A glutamate lies among hydrophobic side chains on a β-sheet of ApaG, the Flavobacteriaceae Co2+/Mg2+ efflux protein. That surface is the target for this series of antibody Fv variants.

Target sequence: MVSKITRGIKIIVKVQYVKQSLHLNNLVNFFNYEISIENQGNDVVQLLRRYWLIKDSFNNDEVVEGDGVIGQKPIVNPNETFQYTSGSYIQGVIGSMQGYFTFVNFSTSQIFHVRIPLFNMSVPYIYN

Starting design: VH: QVQLVQSGAEVKKPGASVKVSCKASGYSLRYYSINWVRQAPGQGLEWMGDINFNNGKTQYDKKFQGRVTMTRDTSISTAYMELSRLRSDDTAVYYCARRSKREPYDLGDLVWGQGTTVTVSS VL: DIQMTQSPSFLSASVGDRVTITCRASQGIVNLLAWYQQKPEKAPKRLIYAASNLQSGVPSRFSGSGSGTEFTLTISSLQPEDFATYYCQQNFLTPWTFGQGTKLEIK

Co-folded model of the target and the binder:
Amino acid sequence: MVSKITRGIKIIVKVQYVKQSLHLNNLVNFFNYEISIENQGNDVVQLLRRYWLIKDSFNNDEVVEGDGVIGQKPIVNPNETFQYTSGSYIQGVIGSMQGYFTFVNFSTSQIFHVRIPLFNMSVPYIYN
Amino acid sequence: QVQLVQSGAEVKKPGASVKVSCKASGYSLRYYSINWVRQAPGQGLEWMGDINFNNGKTQYDKKFQGRVTMTRDTSISTAYMELSRLRSDDTAVYYCARRSKREPYDLGDLVWGQGTTVTVSS
Amino acid sequence: DIQMTQSPSFLSASVGDRVTITCRASQGIVNLLAWYQQKPEKAPKRLIYAASNLQSGVPSRFSGSGSGTEFTLTISSLQPEDFATYYCQQNFLTPWTFGQGTKLEIK
């Protein structure tokens, strides 16, 4: 579990190894991640976009970006937490993800980035 | 709020070809695959194939291998499915759907087009 | 290919009944399962994605559950507008595969 606070927005990430399986004709290691977005500030904010940098010991780095999360652009009021689960994979046994969310502050109309803390994706039986 | 807009209905004769388009409205398909699915009248849904929108790599279901061609134009965020040598049993509604390549568990990010009716008759 | 098997293939029920439709995958698909409703001569409408997430605009009487290989769609109190054919679909691997459908008729 890792966390980071940017401009009063706390991002918490919990990651779990799921299984090895076939995906798009490749043998890959699946991980799910639960992301909590806690608004510790005083203003209403809305998540607009996501940006991921994915590292995989087997492959070159990959960037993924898009609108919202899980098909949503959540509005997060002061002292609220929005939580969602998603997932990705690596072909290697060690990798990582990090990135940022793009938000708008409804009081200032400012667009700003909130860092997603780096989290590792490690197949657990390598370290036992 | 995120949409895939497909081309309009087509009427074709046996032996002809049809090309259906699928356009992302106001956003990029760079991190997505576009899947094509059809449904014949009174039948279930049938996956035809997909295309990686970024690199153009395709895979087709065996039933359509040799008759289907999937392409895309990255400059206008549009994917295409072309089915050749049409038969009467190709009469169906053809759907496109985007799927995240790297976040496969984010099924909220999966979006369907409205469908395109293709009628093949003499 | 992952085979999707729905049960039952046909179901007759009364308005107000609780209805359960099951879907079985031939191998584990995590939670990458969607439920669709289709009325005669209409496009399929997605009700549920990722096994349990209700699509926006779908009535709360619809719910989904399950993971791995076993999944259920439940309608808690059947309404006249709910008679339709229902399909499950796995999005885990290509080819995407669909259940054969469950036709729900109102008594």
């Amino acid at each position: 579990m890792v966390s980071k606070i940017t401009r009063g927005i706390k991002i918490i990430v919990k990651v779990q190894y799921v299984k090895q399986s076939l995906h798009l004709n490749n043998l890959v290691n699946f991980f799910n991640y639960e992301i909590s977005i806690e608004n510790q500030g005083n203003d209403v904010v809305q998540l607009l976009r996501r940006y991921w940098l994915i590292k995989d010991s087997f492959n070159n780095d990959e960037v993924v970006e898009g609108d919202g999360v899980i098909g949503q652009k959540p509005i997060v009021n002061p002292n609220e937490t929005f939580q969602y689960t998603s997932g990705s994979y690596i072909q290697g046994v060690i990798g990582s993800m990090q990135g940022y969310f793009t938000f708008v502050n409804f009081s200032t109309s400012q667009i700003f980035h909130v860092r997603i803390p780096l989290f590792n994706m490690s197949v657990p039986y390598i370290y036992n | 709020q995120v949409q895939l807009v497909q081309s309009g209905a087509e009427v074709k004769k046996p032996g002809a070809s049809v090309k259906v388009s699928c356009k992302a409205s106001g956003y990029s398909l760079r991190y997505y695959s576009i899947n094509w699915v059809r449904q014949a009248p009174g039948q279930g849904l049938e996956w035809m194939g997909d295309i990686n929108f970024n690199n153009g790599k395709t895979q087709y279901d065996k039933k359509f291998q040799g008759r289907v061609t999937m392409t895309r134009d990255t400059s206008i965020s549009t994917a295409y499915m072309e089915l050749s040598r049409l038969r009467s049993d190709d009469t169906a509604v053809y759907y496109c759907a985007r799927r995240s390549k790297r976040e496969p568990y984010d099924l909220g990010d999966l979006v369907w087009g409205q469908g395109t009716t293709v009628t093949v008759s003499s | 290919d992952i085979q999707m098997t729905q049960s039952p293939s046909f179901l007759s029920a009364s308005v107000g009944d609780r209805v359960t439709i099951t879907c079985r995958a031939s191998q584990g698909i995590v939670n990458l399962l969607a439920w669709y409703q289709q009325k005669p001569e209409k496009a399929p409408k997605r009700l549920i994605y990722a096994a349990s997430n209700l699509q926006s605009g779908v009535p709360s009487r619809f719910s989904g559950s399950g993971s791995g290989t076993e999944f259920t769609l439940t309608i808690s109190s059947l309404q006249p507008e709910d008679f339709a054919t229902y399909y499950c679909q796995q999005n885990f691997l290509t080819p995407w595969t669909f259940g054969q459908g469950t036709k729900l008729e109102i008594k």

All structures and outcomes here are computed rather than measured, so real binding may differ. Numbering is sequential along each chain. Antibody residues are marked heavy-chain or light-chain, and unmarked residues belong to ApaG.

## Round 1

Problem: Heavy-chain L107 has no steady target contact, and light-chain L93 grazes L22. Would you keep heavy-chain L107P/light-chain L93S?

Solution: Keep it; predicted binding improves, making this the current lead. The pose shifts, the proline rests against I70, and the serine hydrogen-bonds to L22's backbone. Either contact could help.

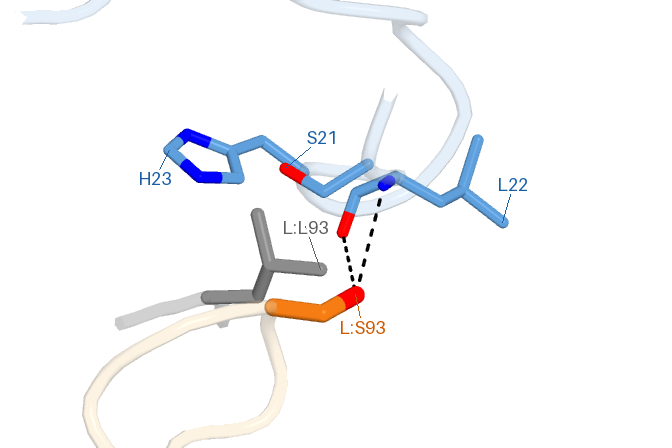
Light-chain L93S, with the old side chain gray, the new one orange, and target S21, L22 and H23 blue. The close-ups each come from a single predicted structure, whose polar contacts are dashed; the text counts only contacts that most of the models share.

## Round 2

Problem: Heavy-chain R102 forms salt bridges with D56 and E62, and heavy-chain E103 with R50. Would heavy-chain R102Q/E103L leave binding unaffected?

Solution: No, predicted binding drops sharply. No reliable pose emerges, plausibly because neutral side chains cannot replace those charge pairs.

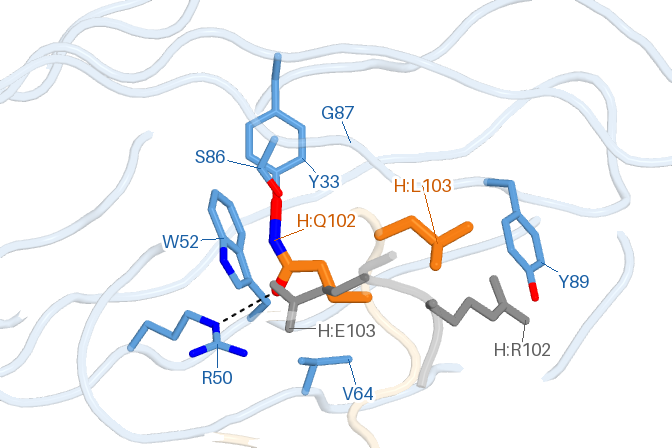
Heavy-chain R102Q/E103L near target R50, W52 and Y89.

## Round 3

Problem: Heavy-chain R102 also hydrogen-bonds to Y89's backbone, while light-chain L32 touches F30. How does heavy-chain R102K/light-chain L32F alter recognition?

Solution: Modelled recognition worsens greatly, and the pose is uncertain. Lysine may miss arginine's spread of hydrogen bonds, or phenylalanine may crowd F30.

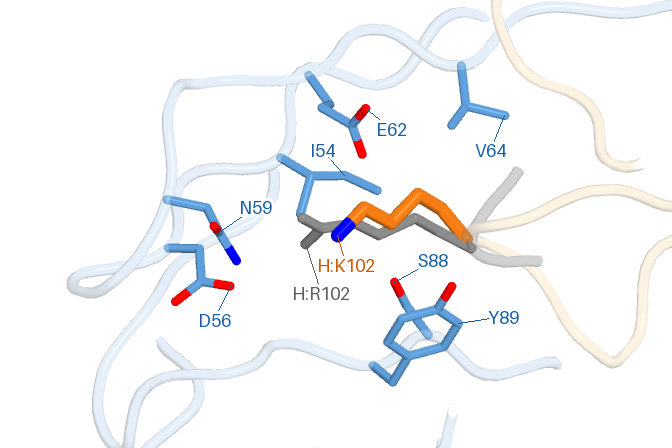
Heavy-chain R102K near target D56, E62 and Y89.

## Round 4

Problem: Heavy-chain N52 hydrogen-bonds to E62, and light-chain T94 to the backbones of L22 and L24. Would you keep heavy-chain N52L/light-chain T94V?

Solution: Drop it; expected binding suffers badly. There is no dependable pose, perhaps because neither new side chain can hydrogen-bond.

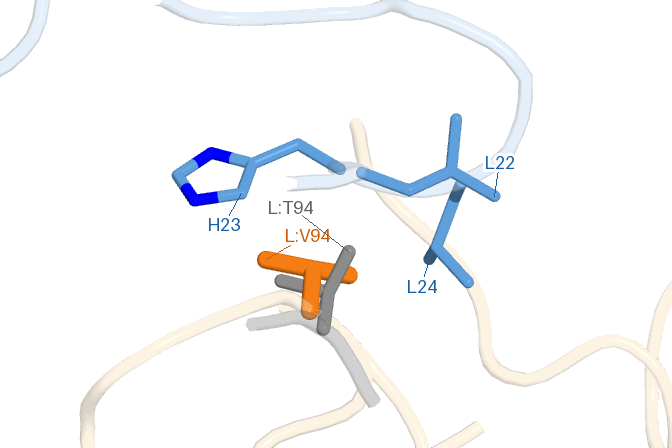
Light-chain T94V beside target L22, H23 and L24.

## Round 5

Problem: Heavy-chain K101 pairs with E62, and light-chain F92 lies against K19 and S21. Is binding indifferent to heavy-chain K101L/light-chain F92Y?

Solution: No, predicted binding falls steeply. The new contacts are uncertain, but removing a salt bridge could contribute.

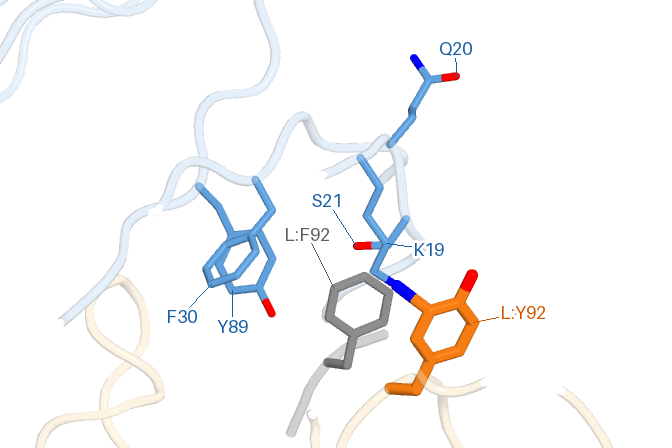
Light-chain F92Y near target K19, S21 and F30.

## Round 6

Problem: Heavy-chain N52 hydrogen-bonds to E62, and light-chain S93 to L22's backbone. What does heavy-chain N52K/light-chain S93L do to recognition?

Solution: Computed recognition worsens. The leucine meets H23, but the lysine finds no steady partner. The added packing may not repay the lost hydrogen bonds.

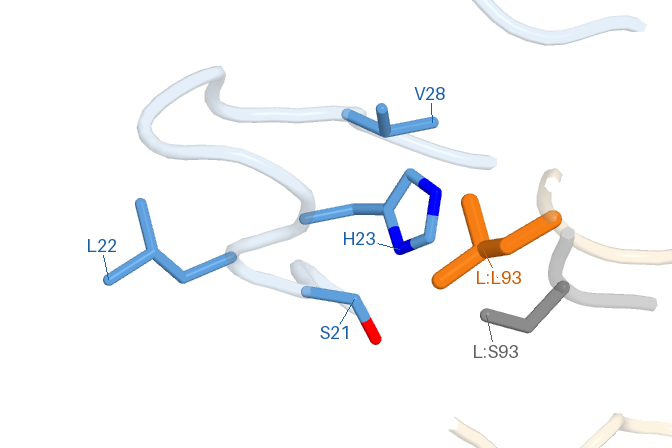
Light-chain S93L beside target L22 and H23.

## Round 7

Problem: Light-chain T94 holds the backbones of L22 and L24, while light-chain P95 makes no lasting contact. Would you keep light-chain T94G/P95A?

Solution: Keep it; predicted binding improves, and it becomes the current lead. In a shifted pose, the glycine only brushes Y89, while the alanine settles against H23 and L24. A more flexible loop may allow this fit.

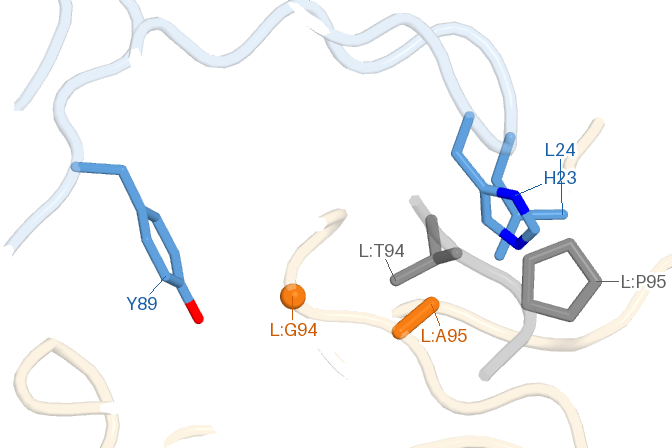
Light-chain T94G/P95A near target H23, L24 and Y89.

## Round 8

Problem: Light-chain S93 now touches H23, and light-chain G94 skims Y89. Would light-chain S93L/G94T leave binding unchanged?

Solution: No, modelled binding drops. The leucine still meets H23, and the threonine hydrogen-bonds to H23 and touches Y89. However, light-chain D1 lets go of H23 and L24, which may offset those gains.

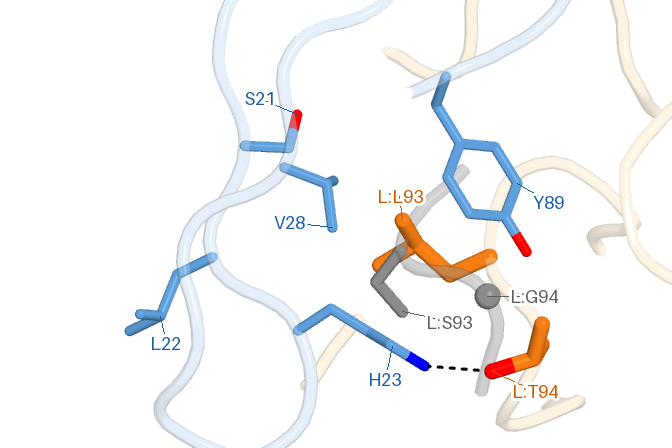
Light-chain S93L/G94T near target H23, V28 and Y89.

## Round 9

Problem: Heavy-chain S100 hardly reaches V64, and light-chain S93 rests on H23. How does heavy-chain S100R/light-chain S93L alter recognition?

Solution: Predicted recognition improves, and this becomes the current lead. The arginine lies along E65 and G66 and hydrogen-bonds to E65's backbone, while the leucine spans H23 and V28. Together, these contacts seem to outweigh repulsion from nearby R49 and R50.

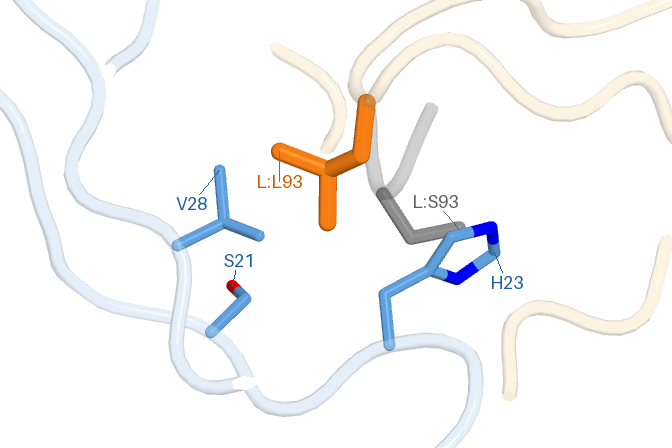
Light-chain S93L beside target S21, H23 and V28.

## Round 10

Problem: Heavy-chain R102 pairs with E62 and lies against I54, V64 and Y89. Light-chain N91 has no steady contact. Would you keep heavy-chain R102N/light-chain N91E?

Solution: Drop it; computed binding suffers greatly. The asparagine hydrogen-bonds to E62, S88 and Y89's backbone, while the glutamate finds no target partner. Both the missing salt bridge and the added negative charge could be costly.

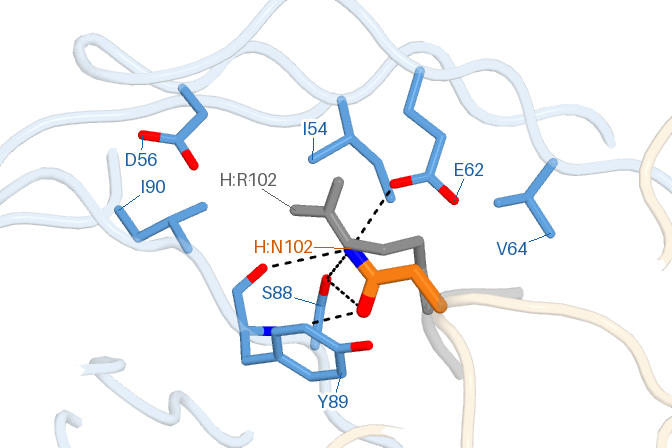
Heavy-chain R102N near target E62, S88 and Y89.

## Round 11

Problem: Heavy-chain K101 forms a salt bridge with E62, and light-chain A95 touches H23 and L24. Would heavy-chain K101G/light-chain A95P leave binding unaffected?

Solution: No, expected binding falls sharply. The proline preserves both contacts, but the glycine merely grazes V64, and heavy-chain N52 also loses E62. A looser hold on that glutamate is a likely factor.

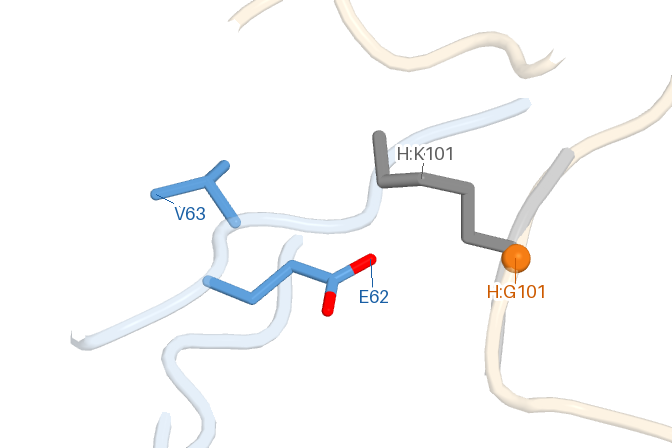
Heavy-chain K101G beside target E62 and V63.

## Round 12

Problem: Heavy-chain R102 balances E62's charge, and light-chain A95 sits against H23 and L24. How does heavy-chain R102N/light-chain A95Q change recognition?

Solution: Modelled recognition worsens. The glutamine keeps the alanine's contacts, while the asparagine again offers hydrogen bonds without a salt bridge. The loss is smaller than in round 10, suggesting that the accompanying mutation matters too.

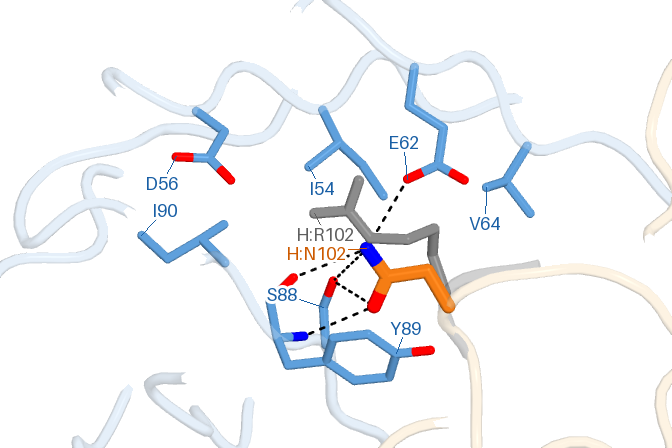
Heavy-chain R102N near target I54, E62 and S88.

## Round 13

Problem: Heavy-chain N52 and heavy-chain R102 both engage E62. Would you keep heavy-chain N52K/R102L?

Solution: Drop it; predicted binding is far weaker. The lysine pairs with E62, but the leucine only skims R50, V64 and E65. A relocated salt bridge apparently cannot replace the arginine's packing and hydrogen bonds.

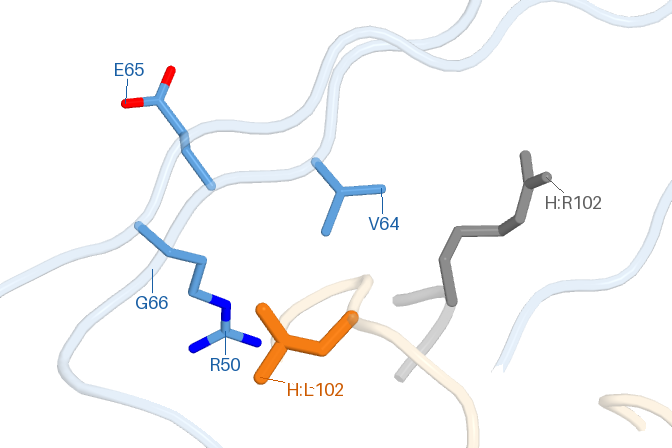
Heavy-chain R102L near target R50, V64 and E65.

## Round 14

Problem: Heavy-chain Q59 touches L24, while heavy-chain D106 pairs with R50 and hydrogen-bonds to I70's backbone. Is binding indifferent to heavy-chain Q59N/D106T?

Solution: No, computed binding drops steeply. The asparagine scarcely reaches L24, and the threonine only brushes R50. Shorter reach and lost charge may both count.

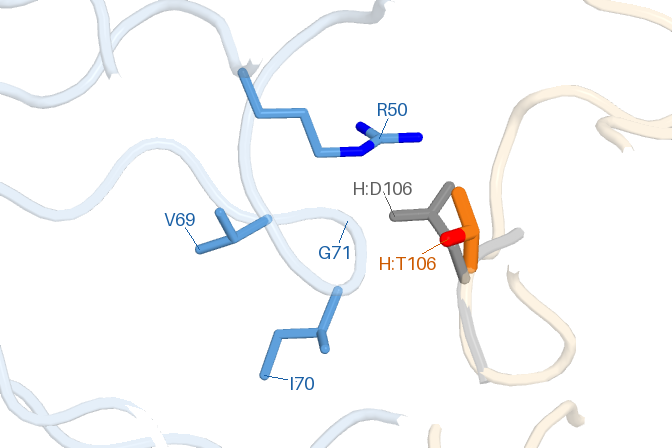
Heavy-chain D106T beside target R50 and I70.

## Round 15

Problem: Heavy-chain K57 hydrogen-bonds to N59, and light-chain L32 leans on F30. How does heavy-chain K57L/light-chain L32W alter recognition?

Solution: Predicted recognition is much worse, with no trustworthy pose. Leucine cannot supply the hydrogen bond, and tryptophan may be too bulky, as phenylalanine may be in round 3.

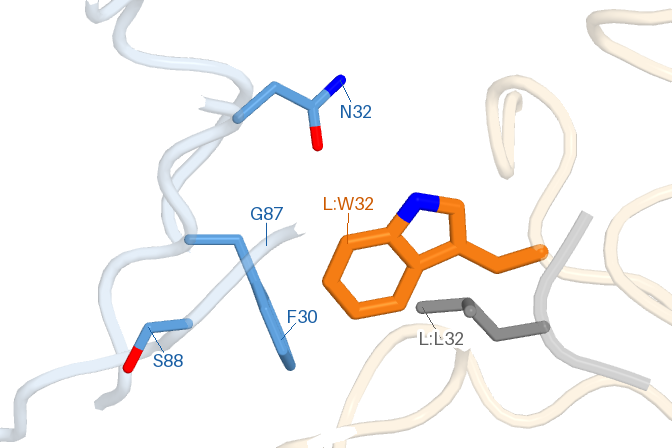
Light-chain L32W near target F30 and N32.

## Round 16

Problem: Heavy-chain K101 pairs with E62, and light-chain A95 contacts H23 and L24. Would you keep heavy-chain K101G/light-chain A95F?

Solution: Drop it; expected binding suffers. The glycine hardly meets E62 or V64, and the phenylalanine retains only H23. As in rounds 5 and 11, the missing lysine is a plausible cause.

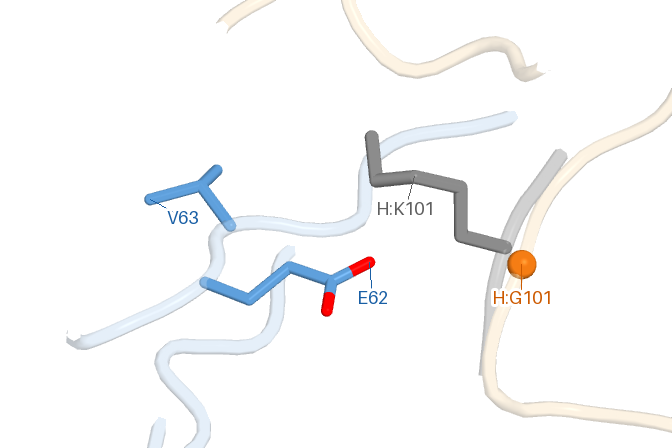
Heavy-chain K101G near target E62 and V63.

## What the predictions favor

The best design overall comes from round 9 and is predicted to bind far better than the start. It carries heavy-chain S100R/L107P and light-chain T94G/P95A, with light-chain L93 restored.

Final design: VH: QVQLVQSGAEVKKPGASVKVSCKASGYSLRYYSINWVRQAPGQGLEWMGDINFNNGKTQYDKKFQGRVTMTRDTSISTAYMELSRLRSDDTAVYYCARRRKREPYDPGDLVWGQGTTVTVSS VL: DIQMTQSPSFLSASVGDRVTITCRASQGIVNLLAWYQQKPEKAPKRLIYAASNLQSGVPSRFSGSGSGTEFTLTISSLQPEDFATYYCQQNFLGAWTFGQGTKLEIK

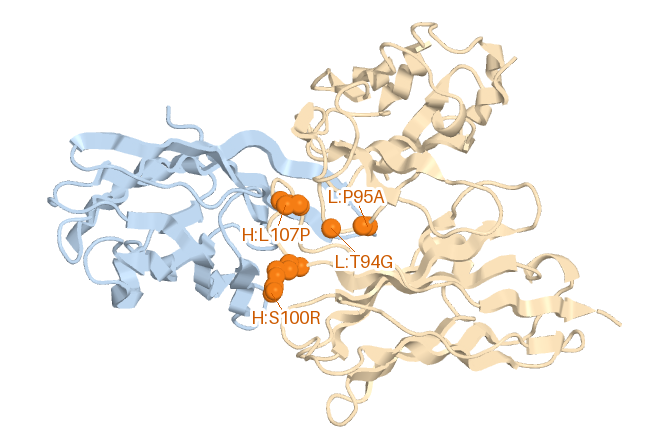
The final complex, with ApaG pale blue, the antibody pale orange, and side chains that differ from the start as orange spheres.

Because the mutations come in pairs, individual roles remain inferences. The predictions favor a CDR-H3 loop that complements ApaG's charges: heavy-chain K101 and heavy-chain R102 facing E62, and acidic heavy-chain residues 103 and 106 facing R50. Around that core, they favor heavy-chain N52 hydrogen-bonding to E62, heavy-chain R100 reaching E65, aromatic heavy-chain Y105 against F30, and heavy-chain P107 against I70.

Near H23 and L24, they favor small residues at light-chain positions 94 and 95. The changes to avoid are replacing heavy-chain R102, even with lysine, neutralizing the other charged partners of E62 and R50, and putting a large aromatic side chain at light-chain position 32.